User: The target is a DUF3795 domain-containing protein: MMMKLNQMIAVCGLDCKSCDIRRAPNDPEAAQRIVAWFKREGWLKEDEGITEIIERSMYCKGCKGDRSVHWSPDCEILTCCVDDKGHQFCYECSVFPCERLIAWTEQNEGYFEALNRLKTMKEDINR

The starting design is a 63-residue minibinder: QRRERLRRFRELLERALREGKAATPAEFMDYARAQGADFSPGWLMRMARRYFGDREAFDRLFQ

Computed backbone of the complex, before any changes:
């Protein structure tokens, strides 16, 4: 059965398919990497682990999943795209790429790569 | 709004400090959960990481 690729891509173009934070509830190796990361950063106590990250919702269901379990539930891009305009992706907006999205992508190269993914997806959608 | 989100975080952090609940990152995260704070875990961690690791960068967010 083929997975739907669009369900694994965020509204802003980030790739959630390979994201350990999204994978943690269903992938023990991803969960252990997240636990190790949080312990290195001091966010989990020495005797805490996978149980705690699950109980505390320290993971993500993605922009198209249960938004009460989302890494950035207050994201302005998500709110604009889905709640205000009713789109699945920012490339569906008539002013894409808008100033808000461009400014957001200037924060790091991964966000800029997400924008490029949206542009490629838009070019492919009419084929 | 971004500025309103920063204001709400600052208020949460200041309360935690007054109550002695922000000595460590884990303790602050426990406090935020107990207060029912409505911030994403990632955003919270990024903001708090500045406070615990680079106070000048944290302070610049509010200038």
């Amino acid at each position: 059965m083929m997975m739907k690729l669009n369900q694994m891509i965020a509204v802003c173009g980030l790739d959630c398919k390979s994201c350990d934070i999204r994978r943690a509830p269903n992938d023990p190796e991803a969960a252990q990497r997240i636990v190790a990361w949080f312990k290195r950063e001091g966010w989990l106590k020495e005797d805490e682990g996978i149980t705690e990250i699950i109980e505390r919702s320290m993971y993500c269901k993605g922009c198209k999943g249960d938004r009460s379990v989302h890494w950035s539930p207050d994201c302005e891009i998500l709110t604009c795209c889905v709640d205000d305009k009713g789109h699945q992706f920012c490339y569906e907006c008539s002013v894409f790429p808008c100033e808000r999205l461009i400014a957001w992508t200037e924060q790091n190269e991964g966000y800029f790569e997400a924008l490029n993914r949206l542009k490629t997806m838009k070019e492919d959608i009419n084929r | 709004q971004r500025r309103e989100r920063l204001r709400r975080f600052r208020e949460l952090l200041e309360r935690a400090l007054r109550e002695g609940k922000a000595a460590t990152p884990a303790e602050f995260m426990d406090y935020a959960r107990a207060q029912g704070a409505d911030f994403s875990p990632g955003w919270l961690m990024r903001m708090a990481r500045r406070y615990f690791g680079d106070r000048e960068a944290f302070d610049r967010l509010f200038q």

Where do they meet?

Model: The site is largely loops and centers on target Trp43, surrounded by Pro25, Ala26 and Met29 from binder helix 2 and Met45, Ala48 and Arg49 from helix 3. Salt bridges reach target Glu41, Lys45 and Asp74. The structures and all effects on binding are computed, presumably sensible estimates rather than measurements.

User: What does P25A do?

Model: Binder Pro25, in helix 2, rests against target Trp43. The candidate comes out far behind the start in the prediction. It has no reliable placement on the target, perhaps because alanine cannot reproduce the proline ring's fit against tryptophan.

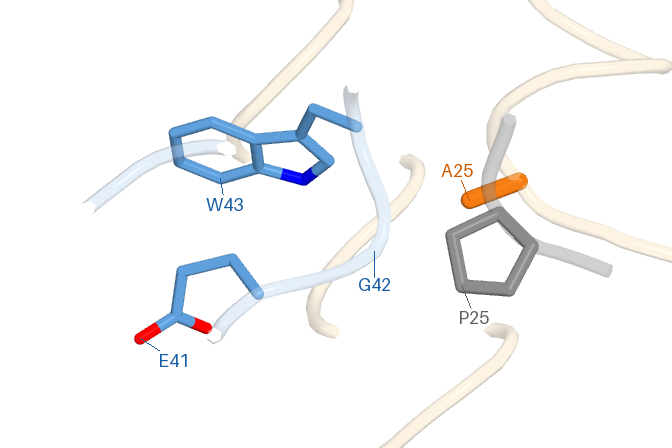
P25A beside target Glu41, Gly42 and Trp43, with the old side chain gray, the new one orange and target residues blue. In every panel, a dashed line is a polar contact in that particular model; the text counts only contacts that most of the models share.

User: And A26I, next door?

Model: Binder Ala26 touches target Trp43 and shares a backbone hydrogen bond with target Gly42. This change is expected to reduce affinity. The binding mode becomes uncertain; a branched side chain may be too bulky where the backbones approach so closely.

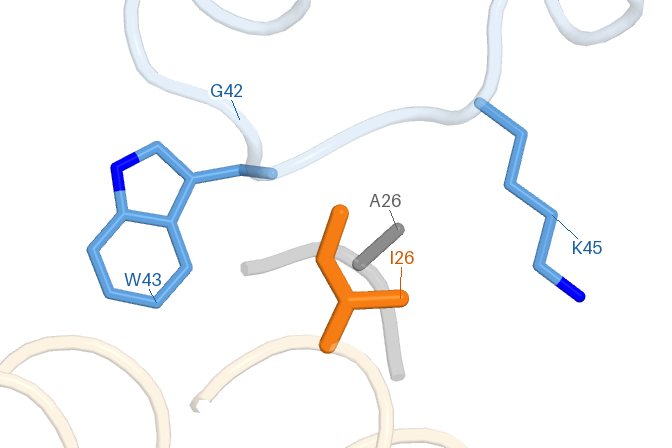
A26I with target Gly42, Trp43 and Lys45.

User: What about P25F?

Model: An aromatic ring replaces the proline lying against target Trp43, and the candidate comes out far behind in the prediction. No dependable pose emerges. Since both smaller and larger replacements lose, proline's particular shape or rigidity probably matters.

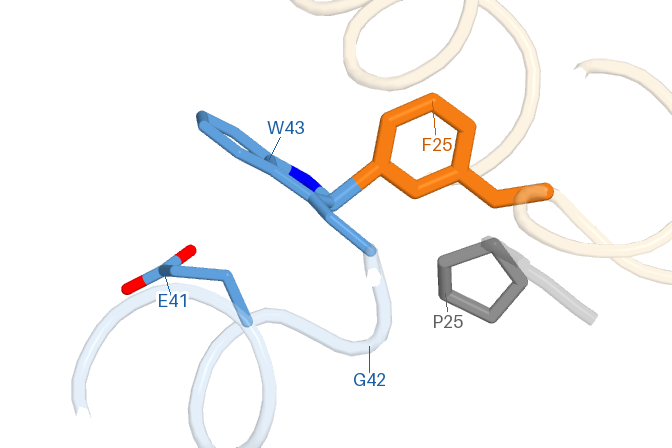
P25F with target Glu41, Gly42 and Trp43.

User: How does D30N fare?

Model: Binder Asp30, in helix 2, forms a salt bridge with target Lys45. Asparagine is expected to reduce affinity. Its contacts cannot be read with confidence, but it has nearly the same shape, which points to the missing charge.

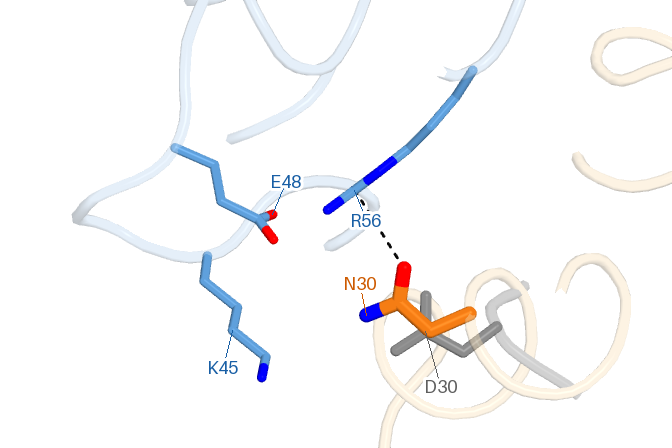
D30N with target Lys45, Glu48 and Arg56.

User: And D30L?

Model: The same partner of target Lys45 becomes hydrophobic. The change is expected to reduce affinity greatly, again leaving the pose unresolved. Leucine offers neither charge nor side-chain hydrogen bonds, a likely handicap beside a charged patch.

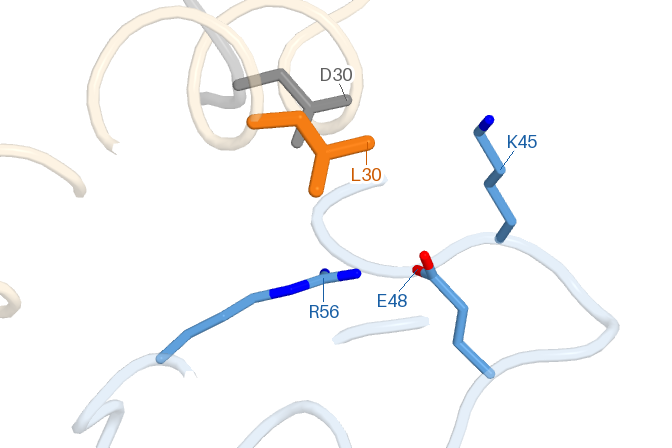
D30L with target Lys45, Glu48 and Arg56.

User: What happens with G42Q?

Model: The binder's own Gly42, in helix 3, only grazes target Trp71. This candidate comes out ahead in the prediction and replaces the start as the working design. Gln42 hydrogen-bonds to the backbone of target Ser57 and Tyr59 and nestles against target Val69, His70 and Trp71. Binder Trp43 now touches target Pro73, binder Met45 reaches target Met58, and binder Arg46 bonds to the target Trp71 backbone, while binder Ser40 eases off target Pro73. Glutamine plausibly fills empty space and satisfies exposed backbone groups.

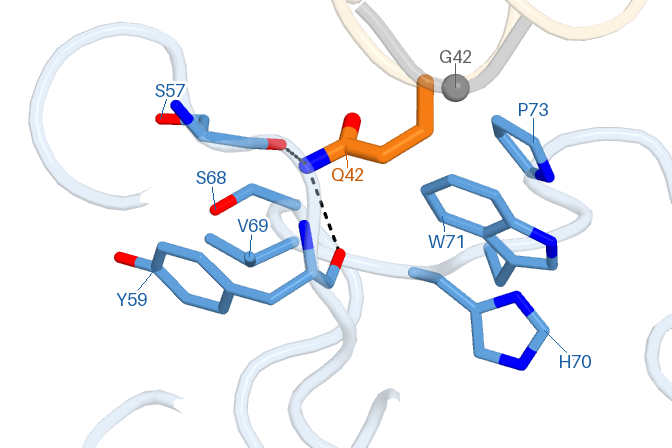
G42Q, with the old binder laid onto the new pose, among target Ser57, Tyr59, Val69, His70 and Trp71.

User: What does A48M do?

Model: Binder Ala48, in helix 3, sits against target Trp43. Methionine comes out behind the working design in the prediction. It finds no lasting contact, and despite some gains nearby, binder Arg33 loses its packing with target Arg56 and binder Arg46 its backbone bond. The spot may have room only for a small side chain.

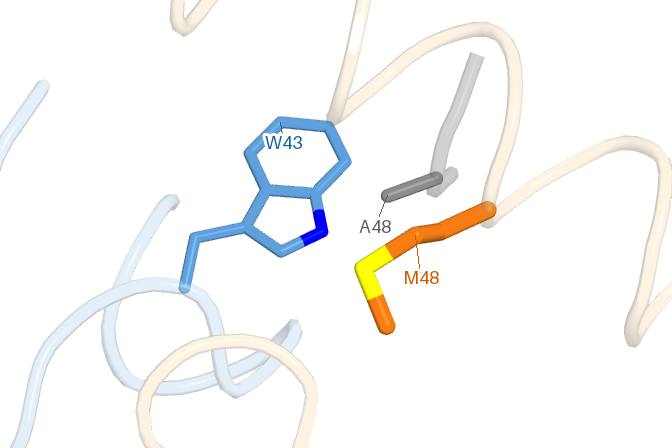
A48M with target Trp43.

User: How about Q42K?

Model: Binder Gln42 bonds to the backbone of target Ser57 and Tyr59 and lies along target Val69 to Trp71. Lysine is expected to reduce affinity sharply. The binder has no trustworthy placement, possibly because this enclosed spot needs a neutral amide that can both donate and accept hydrogen bonds.

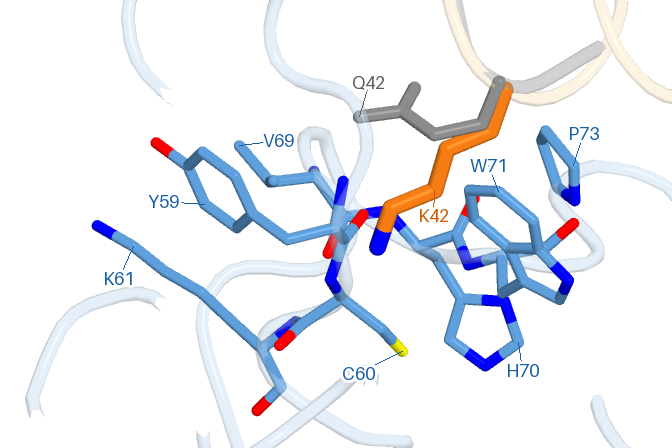
Q42K, laid onto the earlier design's pose, near target Tyr59, Lys61, Val69, His70 and Trp71.

User: And W43F on the binder?

Model: Binder Trp43, in helix 3, leans on target Pro73 and hydrogen-bonds to target Asp74. The candidate comes out about level in the prediction, so tryptophan stays. Phenylalanine lacks that bond and only brushes Pro73, and binder Arg46 loses its packing with target Trp71. These contacts apparently contribute little.

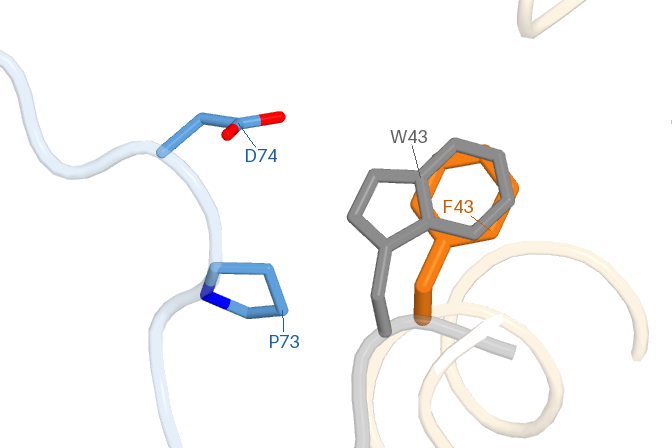
W43F with target Pro73 and Asp74.

User: What about A26Y?

Model: Binder Ala26 still meets the target Gly42 backbone and target Trp43. Tyrosine comes out far behind in the prediction. It keeps the backbone bond and reaches target Leu44, Lys45 and Glu48, hydrogen-bonding to the last. However, it leaves target Trp43, and binder Asp30 loses its salt bridge. As with isoleucine, bulk seems to disturb a close fit.

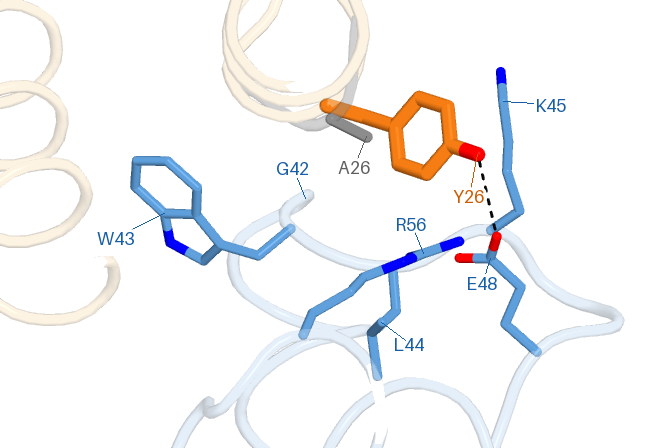
A26Y with target Gly42, Trp43, Leu44, Lys45 and Glu48.

User: How does S40P fare?

Model: Binder Ser40, in the loop before helix 3, has only a glancing contact with target Pro73. The change is expected to reduce affinity. Proline makes no consistent contact, and binder Arg46 loses its hold on target Trp71, perhaps because a stiffer loop shifts the helix.

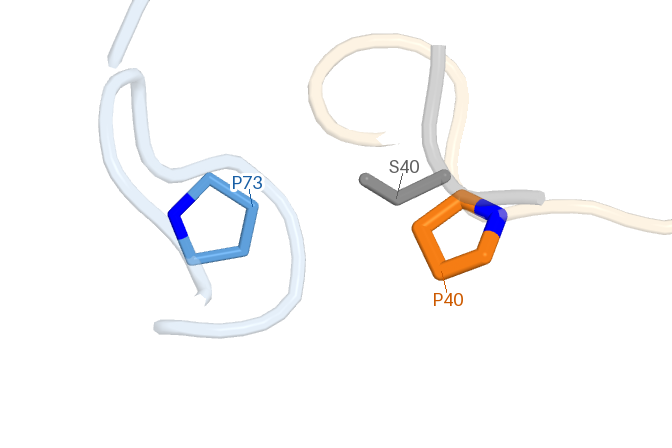
S40P with target Pro73.

User: What happens with M47Y?

Model: Binder Met47, in helix 3, has no regular partner on the target. The change is expected to enhance affinity and joins G42Q in the working design. Tyr47 hydrogen-bonds to target Asp74, whose carboxylate suits a hydroxyl donor. That likely outweighs the contacts lost between binder Pro41 and target Ser57, and between binder Arg46 and target Trp71.

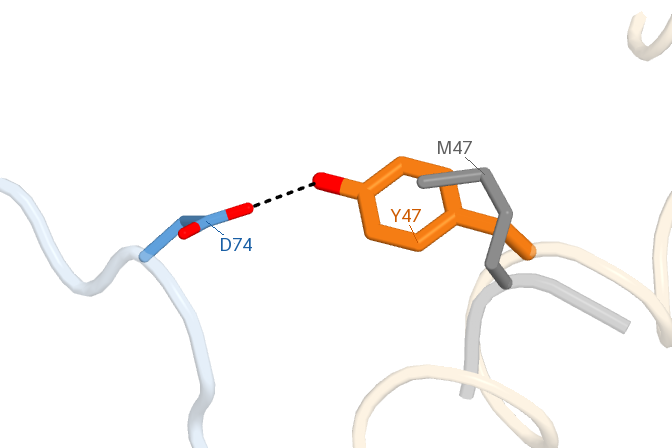
M47Y with target Asp74.

User: And M29H?

Model: Binder Met29, in helix 2, presses against target Trp43. In the prediction, this candidate comes out far behind. Histidine still touches that tryptophan and adds target Met58, so the contacts alone do not explain it. A rigid, polar ring may suit this hydrophobic patch less than flexible methionine.

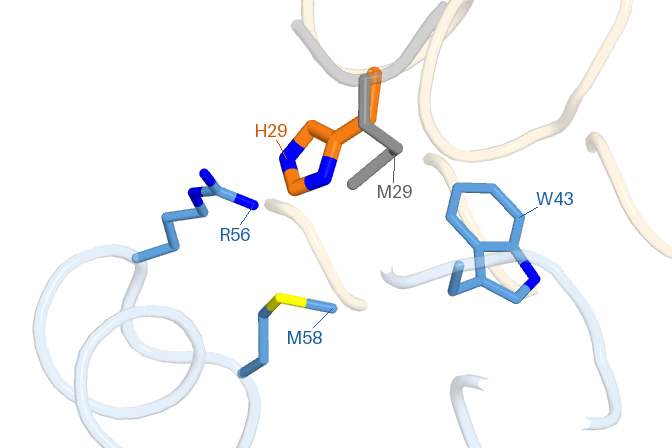
M29H with target Trp43, Arg56 and Met58.

User: What does G53R do?

Model: Binder Gly53, in helix 3, makes no sustained contact with the target. Predicted affinity is essentially unchanged, and glycine stays. Arginine merely skims target Glu41, probably too loosely for the opposite charges to help.

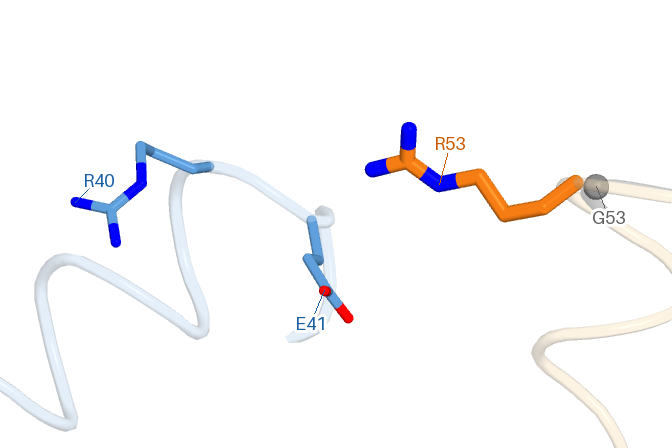
G53R with target Arg40 and Glu41.

User: How about R55P?

Model: Binder Arg55, in helix 4, does not engage the target. The candidate comes out roughly even in the prediction and is not carried forward. Proline also stays clear, although binder Pro41 regains contact with target Ser57. The position seems too remote to matter much.

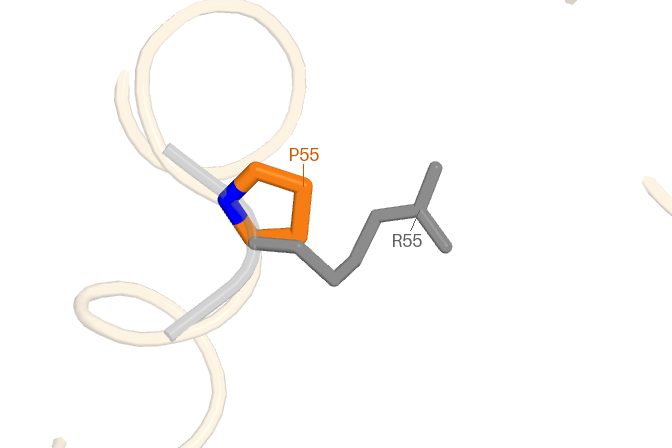
R55P, with no target residue close enough to draw.

User: What about R49E?

Model: Binder Arg49, in helix 3, forms a salt bridge with target Glu41 and lies against target Trp43. Reversing its charge is expected to reduce affinity substantially. Glutamate keeps neither contact and is probably repelled by Glu41. Other contacts rearrange, with binder Pro41 reaching target Trp43 and Trp71 and binder Met45 leaving target Phe38.

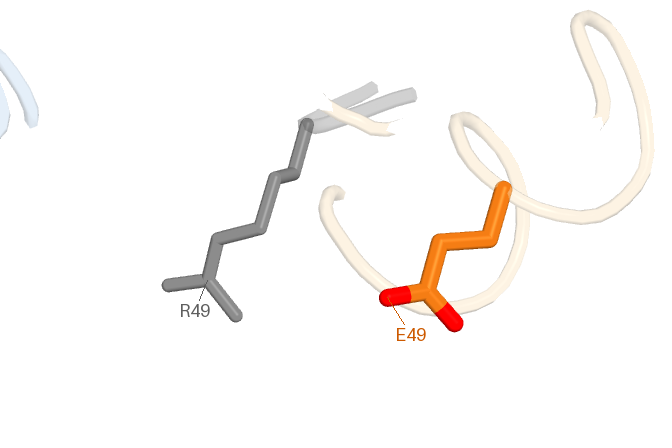
R49E, with the old binder laid onto the new pose.

User: And R33N?

Model: Binder Arg33, in helix 2, lies against target Arg56 despite their like charges. Asparagine comes out behind in the prediction. It no longer holds any target contact, suggesting that arginine's packing is worth more than relief from the repulsion.

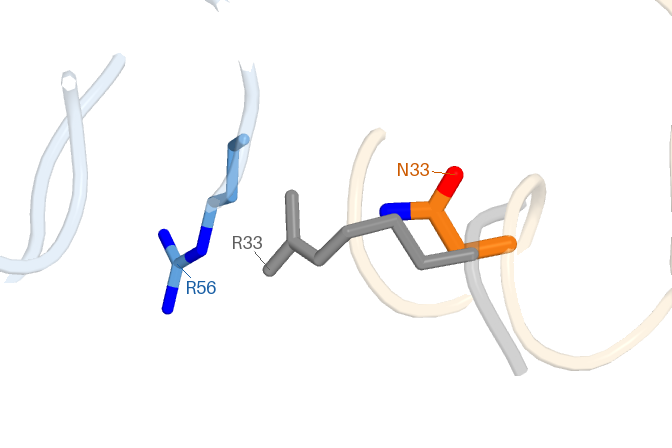
R33N with target Arg56.

User: Which design is best overall?

Model: The working design with G42Q and M47Y comes out far ahead of the start in the prediction, with a confidently modelled interface.

Its sequence is: QRRERLRRFRELLERALREGKAATPAEFMDYARAQGADFSPQWLMRYARRYFGDREAFDRLFQ

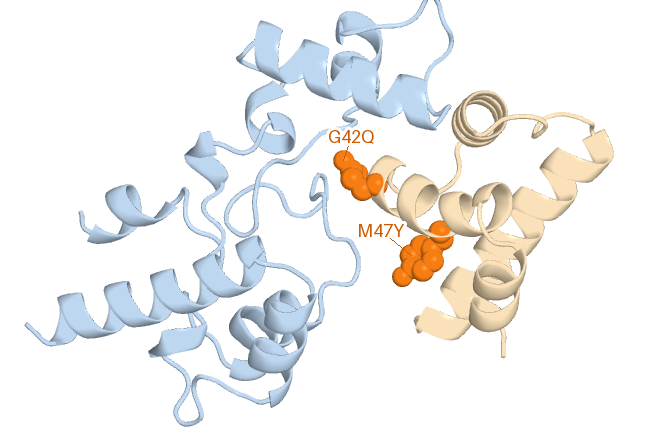
The whole final complex, with the target pale blue, the binder pale orange and side chains that differ from the start as orange spheres.

User: What does this target want from a binder?

Model: The predictions favor a snug, mostly nonpolar surround for target Trp43: proline at binder position 25, small alanines at 26 and 48, and methionine at 29. Binder Met45 also lines this patch, though no candidate tests it. Around it, they favor an acid at binder position 30 for target Lys45, arginine at 49 for target Glu41, and arginine's long reach at 33.

The predicted gains come from neutral hydrogen-bonding side chains at underused binder positions: glutamine at 42 for the target's loop backbone, and tyrosine at 47 for target Asp74. Binder position 43 accepts either tryptophan or phenylalanine, and 53 and 55 tolerate the changes tried. On the binder, the predictions argue against replacing Pro25, adding bulk at 26 or 48, removing or reversing the salt-bridge charges, and placing histidine at 29, proline at 40 or lysine at 42.